Single edits to a minibinder against an EfeO-type cupredoxin-like protein

The target was an EfeO-type cupredoxin-like domain-containing protein from a Gemmatimonadota bacterium.

Target sequence: MAVRSLTRAGVLLAALALAAPSRTGAQGTASERVQYVKVVGADYQFHAPASVEEGISVFHLVNAGSDVHQMTVIELGTGHTVKDFFDAMHAKGMPPAWAVTVGATPIIQKGTEALLALRLPPGKYVLACLIPASDGRSHTEKGMYQAFNVTPLAKAAAKPSAPAKAAPATPAKKP

Starting binder sequence: MNELLMEISKYIYPSAGFFLYVVRARFKDEKDFEEVLRRLLRYLRRKSKKSGKSKFTDEELIELLREVLEEMKKEKQ

Predicted starting complex, target first:
């Protein structure tokens, strides 16, 4: 708590004001977590990371299947699991009120791609393809979903977690 | 059928992303499902043109489904 001794240095503040331009903005922007998240859609499953850090995630959906697909990002409510979500869907034939769609790609053809940029707070999420199929089921009922977590940035302060899967590998190693 | 789904999805807000799932669950027969989709698309195009709206909410989509069902009931002679 040695901060008090500095406020009396009004003469120093005048001199430092000329020499010390703003330290805001750029540092915060440089520390912003923007993550590239590759998602491969097949018939009928997603392949994606199990977790990302909070912040901006740019989901890159590649349709590697033969059917049309869509990636819907669903936020699960506090205290709800992926099992709770699908149990509710099965029991009622409709989504539970606590499951919130936060974004979705367009429906895309085989061999095409889409980008979806979202700001995600910490929590539990599901990637789902809710496209109806010709067999009376949806693609999610055929298994096309994948849970993932969004972790707080402050978790790294205790100690580095290994493995830090999706987020840090790309920005640190890019040429 | 995939073309119908892609065209209809242009009129749906992301927050209403379960609508097509719900319609699939209600209409299990493939011919009935496709007929409902064709009627839904016709109504969506008409309402979009009249209102100038490009996307519709859950409540608007549910009401539109009711209109489609009423039309189909009238056609049973």
């Amino acid at each position: 708590m040695a901060v008090r001794s500095l406020t009396r240095a009004g003469v120093l503040l005048a001199a430092l004001a000329l020499a010390a331009p703003s330290r805001t903005g750029a540092q915060g922007t440089a520390s912003e977590r923007v993550q590239y998240v590759k998602v491969v859609g097949a018939d009928y499953q997603f392949h994606a990371p199990a977790s990302v850090e909070e912040g901006i995630s740019v989901f890159h959906l590649v349709n590697a299947g033969s059917d049309v697909h869509q990636m819907t990002v669903i936020e699960l409510g506090t205290g709800h699991t992926v099992k709770d979500f699908f149990d509710a869907m099965h029991a009622k034939g409709m989504p539970p009120a606590w499951a919130v769609t936060v974004g979705a790609t367009p429906i895309i053809q085989k061999g095409t791609e889409a980008l979806l940029a979202l700001r995600l707070p910490p929590g539990k999420y599901v990637l789902a393809c809710l496209i109806p199929a010709s067999d009376g089921r949806s693609h999610t009922e055929k298994g096309m979903y994948q849970a993932f977590n969004v972790t707080p940035l402050a978790k790294a302060a205790a100690k580095p977690s290994a493995p830090a899967k999706a987020a840090p590998a790309t920005p640190a190693k890019k040429p | 059928m995939n073309e119908l789904l892609m065209e209809i999805s242009k009129y749906i807000y992301p927050s209403a992303g379960f609508f097509l799932y719900v319609v699939r669950a209600r209409f299990k027969d493939e011919k009935d499902f496709e007929e409902v989709l064709r009627r839904l698309l016709r109504y969506l195009r008409r309402k979009s043109k009249k209102s100038g709206k490009s996307k519709f909410t859950d409540e608007e989509l549910i009401e539109l489904l009711r209109e489609v069902l009423e039309e189909m009931k009238k056609e049973k002679q």

Every structure and binding outcome here came from computational prediction, and none was measured.

1. Glu30→Lys reversed a charge in the binder's third helix, where the glutamate rested against target Ser134. If tested, this variant was expected to come out ahead of the starting design. The lysine only grazed Ser134, so direct contacts did not explain the gain, although a more favorable charge near the target loop may have helped. The edit was kept.

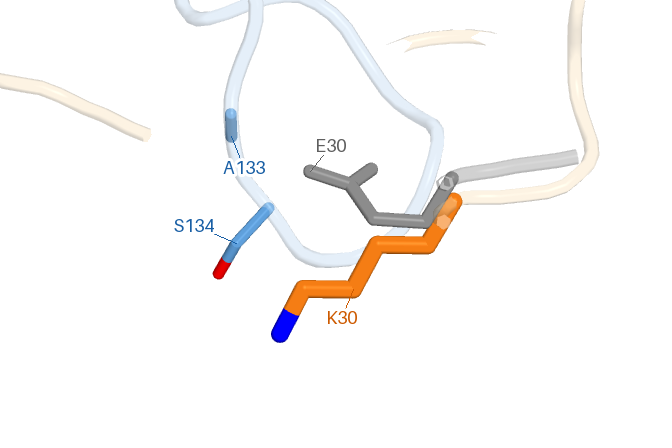
Glu30→Lys beside target Ala133 and Ser134, with the old side chain gray, the new one orange and target residues blue. Dashes in these pictures mark polar contacts in a single prediction; the description keeps to bonds found in a majority of the models.

2. Lys28→Ile put a branched hydrophobic residue in a binder loop, where the lysine brushed target Gly136. With this edit, the binder was predicted to bind far less avidly than the best design so far. It could not be placed reliably on the target, leaving no new contacts to interpret. Possibly the loop needed a flexible, polar residue to hold its shape. Lys28 stayed.

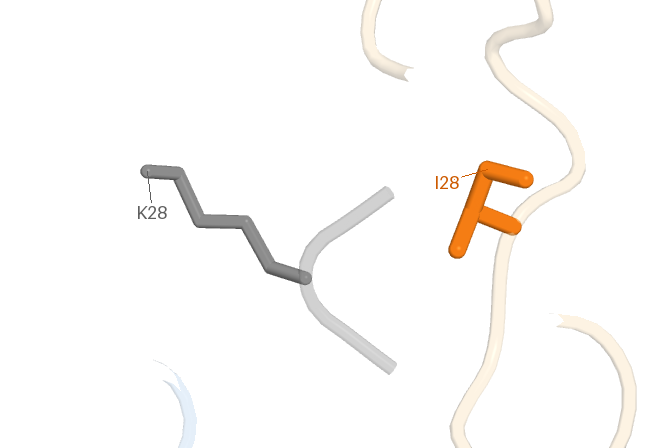
Lys28→Ile, with the variant overlaid on the earlier design's pose and no target residue near enough to draw.

3. Arg24→Ala shortened a side chain in the binder's second helix that lay against target Pro132 and Gly136 and hydrogen-bonded to the backbone of Ala133. Carrying this edit, the modelled complex appeared less stable than that of the best design so far. Alanine reached only Pro132, and binder Leu20 lost its contact with that proline. The arginine's reach and hydrogen bonding probably helped secure this target loop, and it was retained.

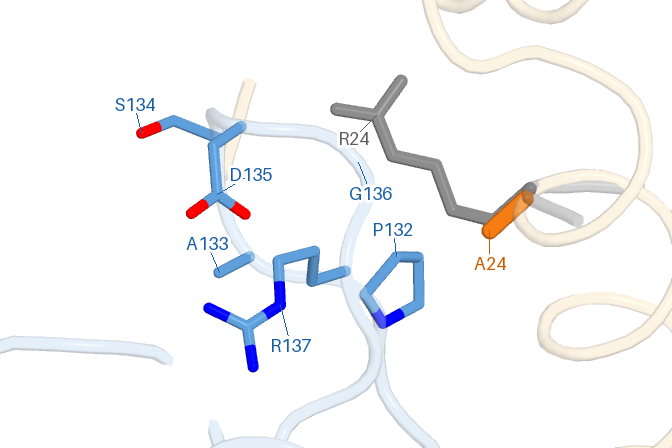
Arg24→Ala beside the target stretch from Pro132 to Arg137.

4. Phe18→Trp enlarged an aromatic residue in the binder's second helix that sat among target Ile74, Phe85, Met89, Pro95 and Leu130. Judged against the best design so far, the variant's predicted hold was firmer. Tryptophan settled against target Met89, Met94 and Pro95, while binder Tyr21 gained contacts with target Phe86 and His90, including a hydrogen bond to the histidine. Binder Met6 and Val22 parted from target Val68 and Met94, respectively. The broader ring may have suited the pliable methionines while seating Tyr21 better. Trp18 was carried forward.

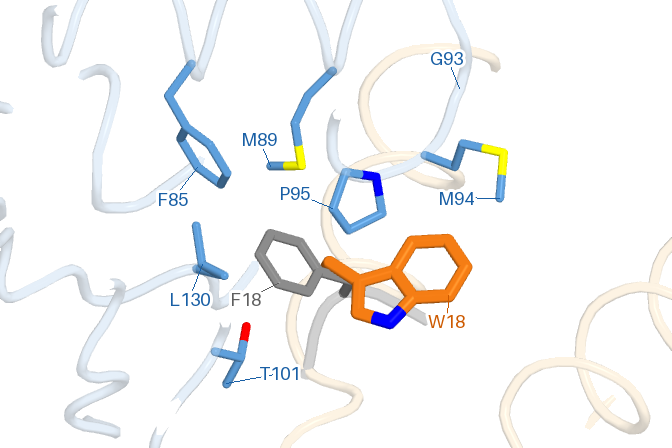
Phe18→Trp among target Phe85, Met89, Gly93, Met94, Pro95, Thr101 and Leu130.

5. Arg24→Tyr replaced the binder arginine, which now touched target Pro132 and Gly136 and hydrogen-bonded to the Gly136 backbone. Against the target, this made for a far worse predicted binder than the best design so far. Yet tyrosine met target Pro132 and Ser138 and hydrogen-bonded to the backbones of Gly136, Arg137 and Ser138. Taken with the alanine result, this suggested that the loop favored a long, flexible, positively charged side chain, for which hydrogen bonds alone were no substitute. Arg24 remained.

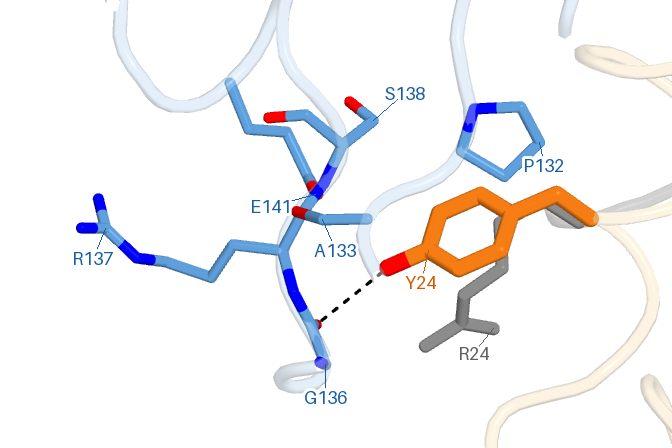
Arg24→Tyr with target Pro132, Ala133, Gly136, Arg137, Ser138 and Glu141.

6. Phe33→Tyr added a hydroxyl to a ring in the binder's third helix that leaned on target Pro132. In a test, the variant would be expected to fall behind the best design so far. Tyrosine touched the same proline, so the contacts offered no explanation. One possibility was the cost of partly burying a hydroxyl without a hydrogen-bond partner. The edit was dropped.

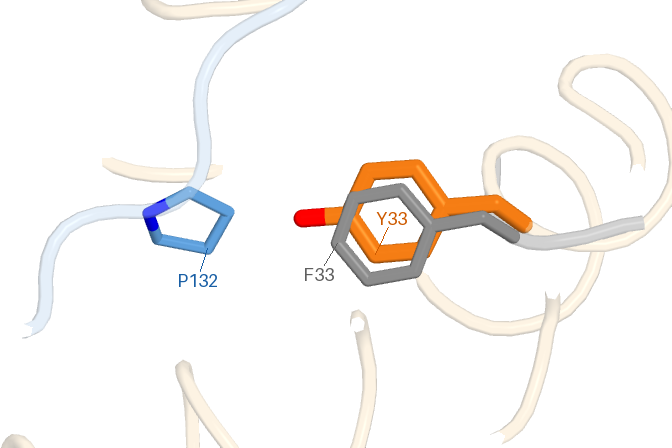
Phe33→Tyr beside target Pro132, with the old binder overlaid on the new pose.

7. Leu5→Ile moved the branch point of a side chain in the binder's first helix that contacted target Pro132. With this edit, the prediction was that the binder might well bind more avidly than the best design so far. Isoleucine reached target Ile131 as well as Pro132, and binder Arg24 picked up a contact with target Arg137. Since leucine and isoleucine are the same size, a closer fit to this hydrophobic stretch was the likely reason. Ile5 was adopted.

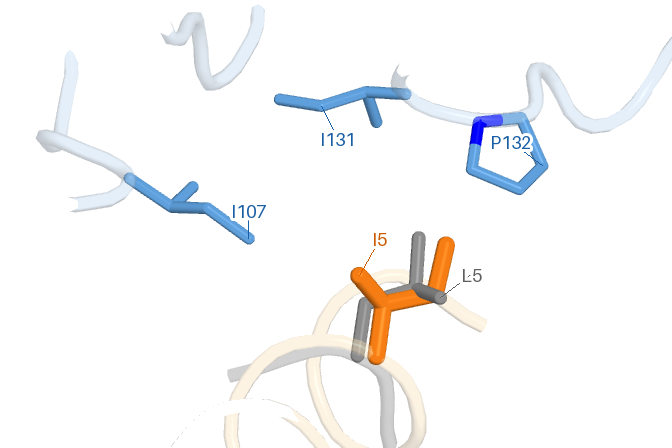
Leu5→Ile next to target Ile107, Ile131 and Pro132.

8. Glu34→Ile removed a charge from the binder's third helix, at a position with no lasting target contact. The complex carrying it was modelled as less stable than that of the best design so far. Isoleucine did not engage the target either, but the backbone of binder Pro14 lost its hydrogen bond to target Gln70, and binder Arg24 switched its hydrogen bond from the backbone of target Ala133 to that of Gly136. The effect was presumably indirect, perhaps through altered helix packing. Glu34 stayed.

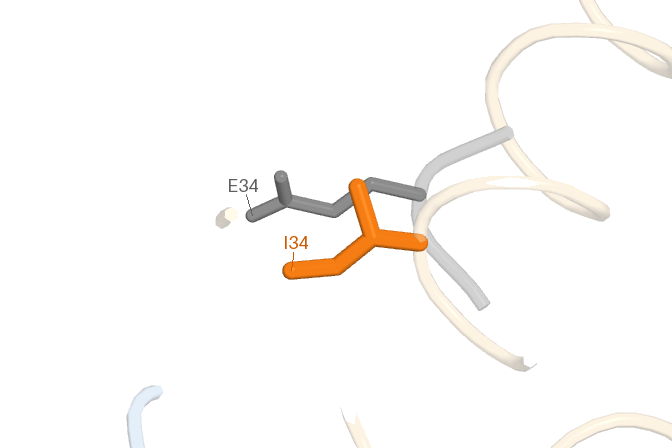
Glu34→Ile, with no target residue close enough to show.

9. Val22→Tyr introduced a large ring in the binder's second helix, where valine sat against target Gly93. Compared with the best design so far, its computed hold was much looser. Tyrosine contacted target Met94, while binder Trp18 lost that methionine and binder Tyr21 lost target Phe86. The binder's first helix gained contacts with target Val68 and Ile107, but these apparently could not compensate for crowding around the existing aromatic residues. Val22 was retained.

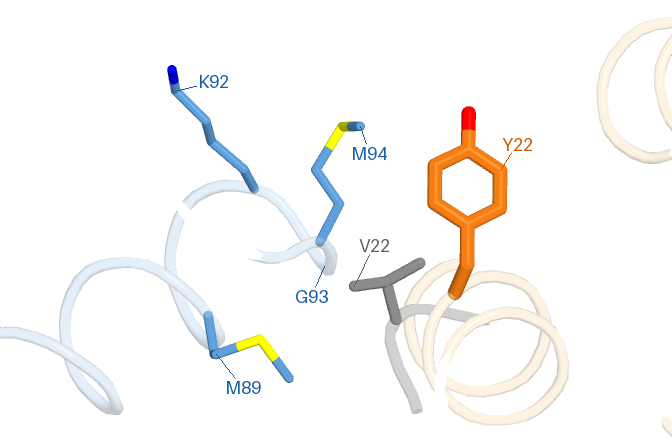
Val22→Tyr near target Met89, Lys92, Gly93 and Met94.

10. Lys50→Glu reversed a charge in the binder's third helix, where lysine had no consistent contact with the target. The edit made for a worse binder than the best design so far, according to the prediction. Glutamate also stayed clear of the target, while binder Arg24 lost target Arg137 and traded its hydrogen bond to the Ala133 backbone for one to the Gly136 backbone. Longer-range electrostatics may have contributed, but no direct contact explained the result. The edit was discarded.

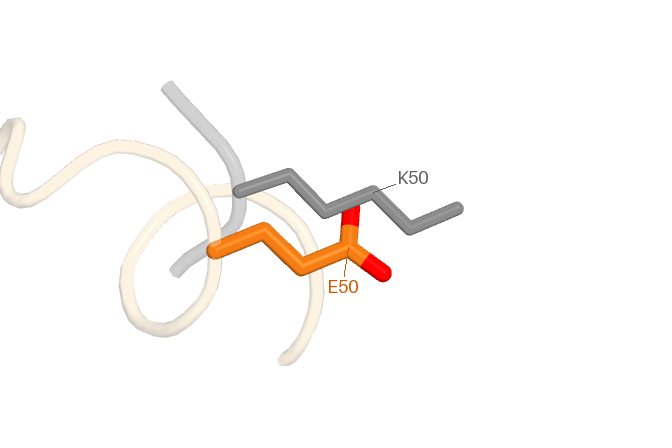
Lys50→Glu, with no target residue within drawing distance.

11. Ile62→Phe placed an aromatic ring in the binder's fourth helix, where isoleucine touched target Met94. If tested, it was expected to come out far behind the best design so far. Phenylalanine made no persistent target contact, binder Trp18 also lost Met94, and binder Tyr21 no longer lay against target Phe86 and His90. Despite new first-helix contacts with target Val68 and Gln109, the bulkier residue seemed to unsettle the aromatic end of the interface. Ile62 remained.

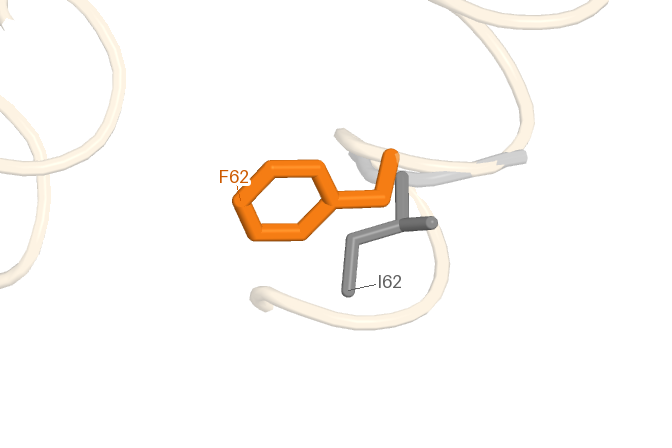
Ile62→Phe, with the old binder overlaid on the new pose and no target residue near enough to draw.

12. Gly17→Ile added a side chain in the binder's second helix, where glycine lightly touched target Gln70 and Leu130. With it, the binder was predicted to bind much less avidly than the best design so far. Isoleucine pressed against target Gln70, Ile107 and Leu130, and the binder shifted. Its Trp18 left target Met94 for Ile74, Phe85 and Thr101, while its Leu20 and Tyr21 lost target Pro132 and Phe86, respectively. Glycine probably allowed a close approach that isoleucine blocked, and it was kept.

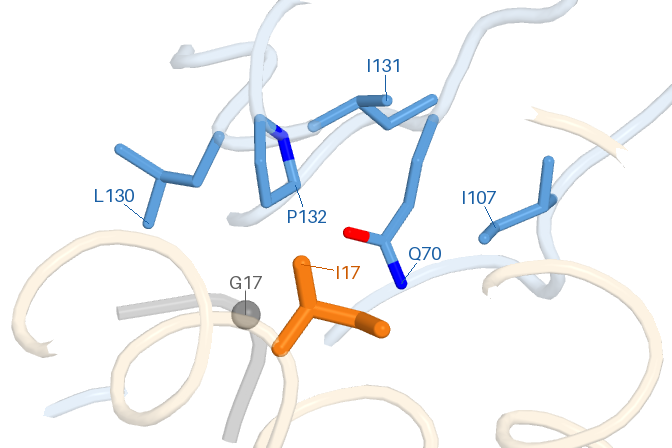
Gly17→Ile among target Gln70, Ile107, Leu130, Ile131 and Pro132.

13. Ile5→Met lengthened the binder side chain that rested on target Ile131 and Pro132. Carrying this edit, the predicted complex appeared less stable than that of the best design so far. Methionine kept those partners and added target Val68, and neighboring binder residues gained contacts too. However, binder Leu20 lost Pro132, and binder Arg24 lost its hydrogen bond to the target Ala133 backbone. Isoleucine's compact shape, branched near the backbone, likely fitted better than either leucine or methionine. Ile5 stayed.

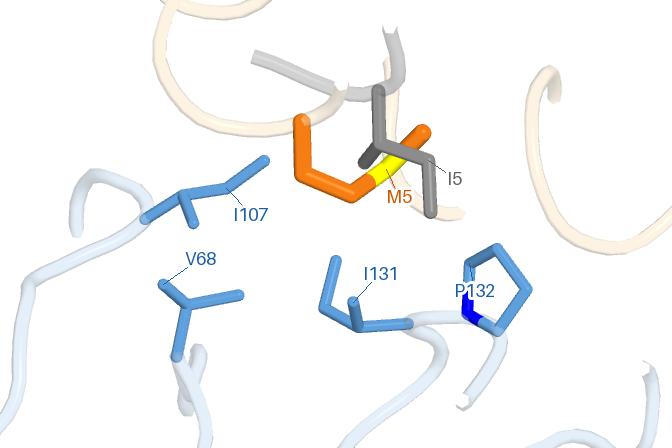
Ile5→Met with target Val68, Ile107, Ile131 and Pro132.

14. Ala25→Ser added a hydroxyl in the binder's second helix, where alanine skimmed target His90. Judged against the best design so far, the variant's modelled hold was looser. Serine made the same marginal contact, and binder Trp18 lost target Met89. Serine favors helices less than alanine does, which may have weakened the helix that presented Trp18 and Tyr21. The edit was not kept.

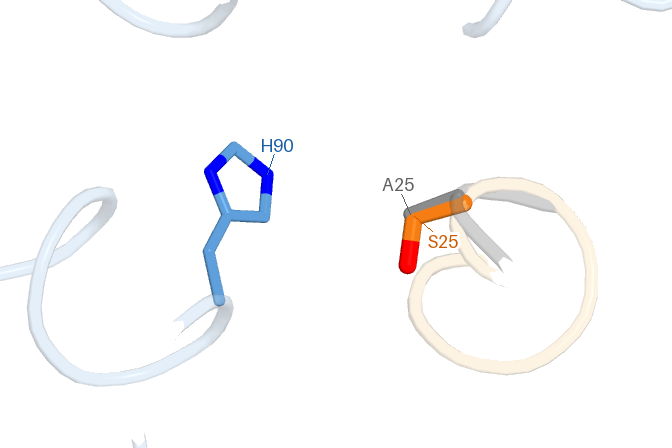
Ala25→Ser beside target His90.

15. Tyr21→Arg replaced a ring in the binder's second helix that contacted target Phe86, Met89, His90, Leu130 and Ser138 and hydrogen-bonded to His90. This was predicted to make a far worse binder than the best design so far. Arginine retained Met89 and Leu130 and hydrogen-bonded to Ser138, but lost Phe86 and His90. The binder moved, and its Trp18, Val22 and Arg24 each gave up an interaction, although its first helix gained some. A flexible, charged chain was probably a poor replacement for a flat ring in this largely hydrophobic site. Tyr21 was retained.

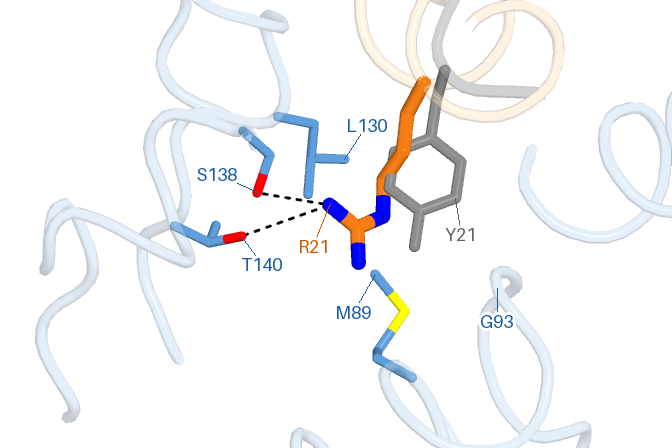
Tyr21→Arg near target Met89, Gly93, Leu130, Ser138 and Thr140, with the old binder overlaid on the new pose.

16. Pro14→Asn changed a binder loop residue that lay against target Ala104 and hydrogen-bonded through its backbone to target Gln70. In a test, this variant would be expected to trail the best design so far by a wide margin. Asparagine scarcely reached either partner. Binder Trp18 lost target Met94, and binder Tyr21 lost target Phe86 and the hydrogen bond to His90, while the first helix again gained contacts. Proline's rigidity may have set the angle of the following helix. Pro14 stayed.

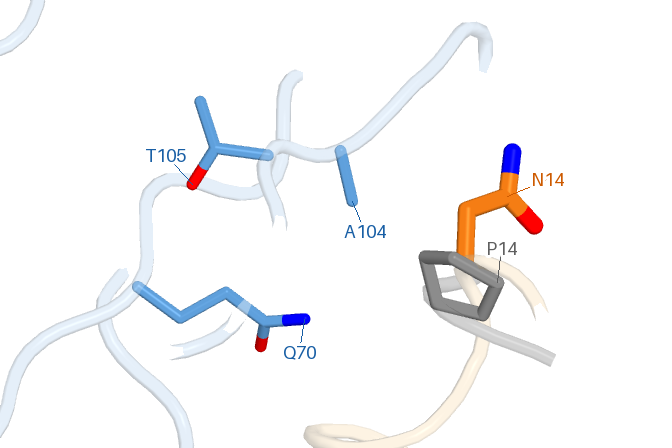
Pro14→Asn beside target Gln70, Ala104 and Thr105.

The best design overall carried Glu30→Lys + Phe18→Trp + Leu5→Ile. It was predicted to bind far better than the starting design, and its interface was modelled with confidence.

Final binder sequence: MNELIMEISKYIYPSAGWFLYVVRARFKDKKDFEEVLRRLLRYLRRKSKKSGKSKFTDEELIELLREVLEEMKKEKQ

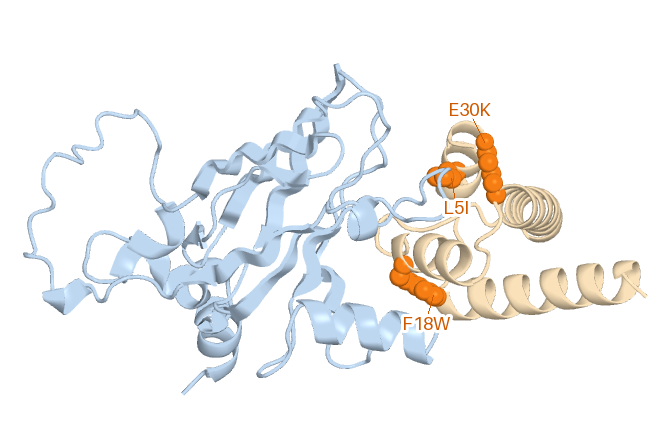
The whole final complex, with the target pale blue, the binder pale orange and the side chains that differ from the start as orange spheres.

The predictions favored an aromatic pair on the binder's second helix: tryptophan at 18 against target Met89, Met94 and Pro95, and tyrosine at 21 among target Phe86, Met89, His90, Leu130 and Ser138, hydrogen-bonded to His90. Around this pair they preferred glycine at binder position 17, alanine at 25, branched aliphatic residues at 22 and 62, and a rigid proline at 14 facing target Gln70 and Ala104.

The other focus was the target loop around Pro132, which binder Ile5, Leu20, Arg24 and Phe33 surrounded. There the predictions favored isoleucine at 5, a nonpolar ring at 33, lysine over glutamate at 30, and arginine at 24 to reach the target backbone. Binder Met1, Asn2 and Met6 completed the interface, though they, like Leu20, were never edited.

The predictions argued against added bulk at binder positions 17, 22 and 62, and against the replacements tried for Pro14, Tyr21, Arg24 and Lys28. Even binder Glu34 and Lys50, away from the interface, were better left as they were. Extra contacts along the first helix repeatedly accompanied weaker predicted binding, so the favored design was one that kept Trp18, Tyr21 and Arg24 seated together.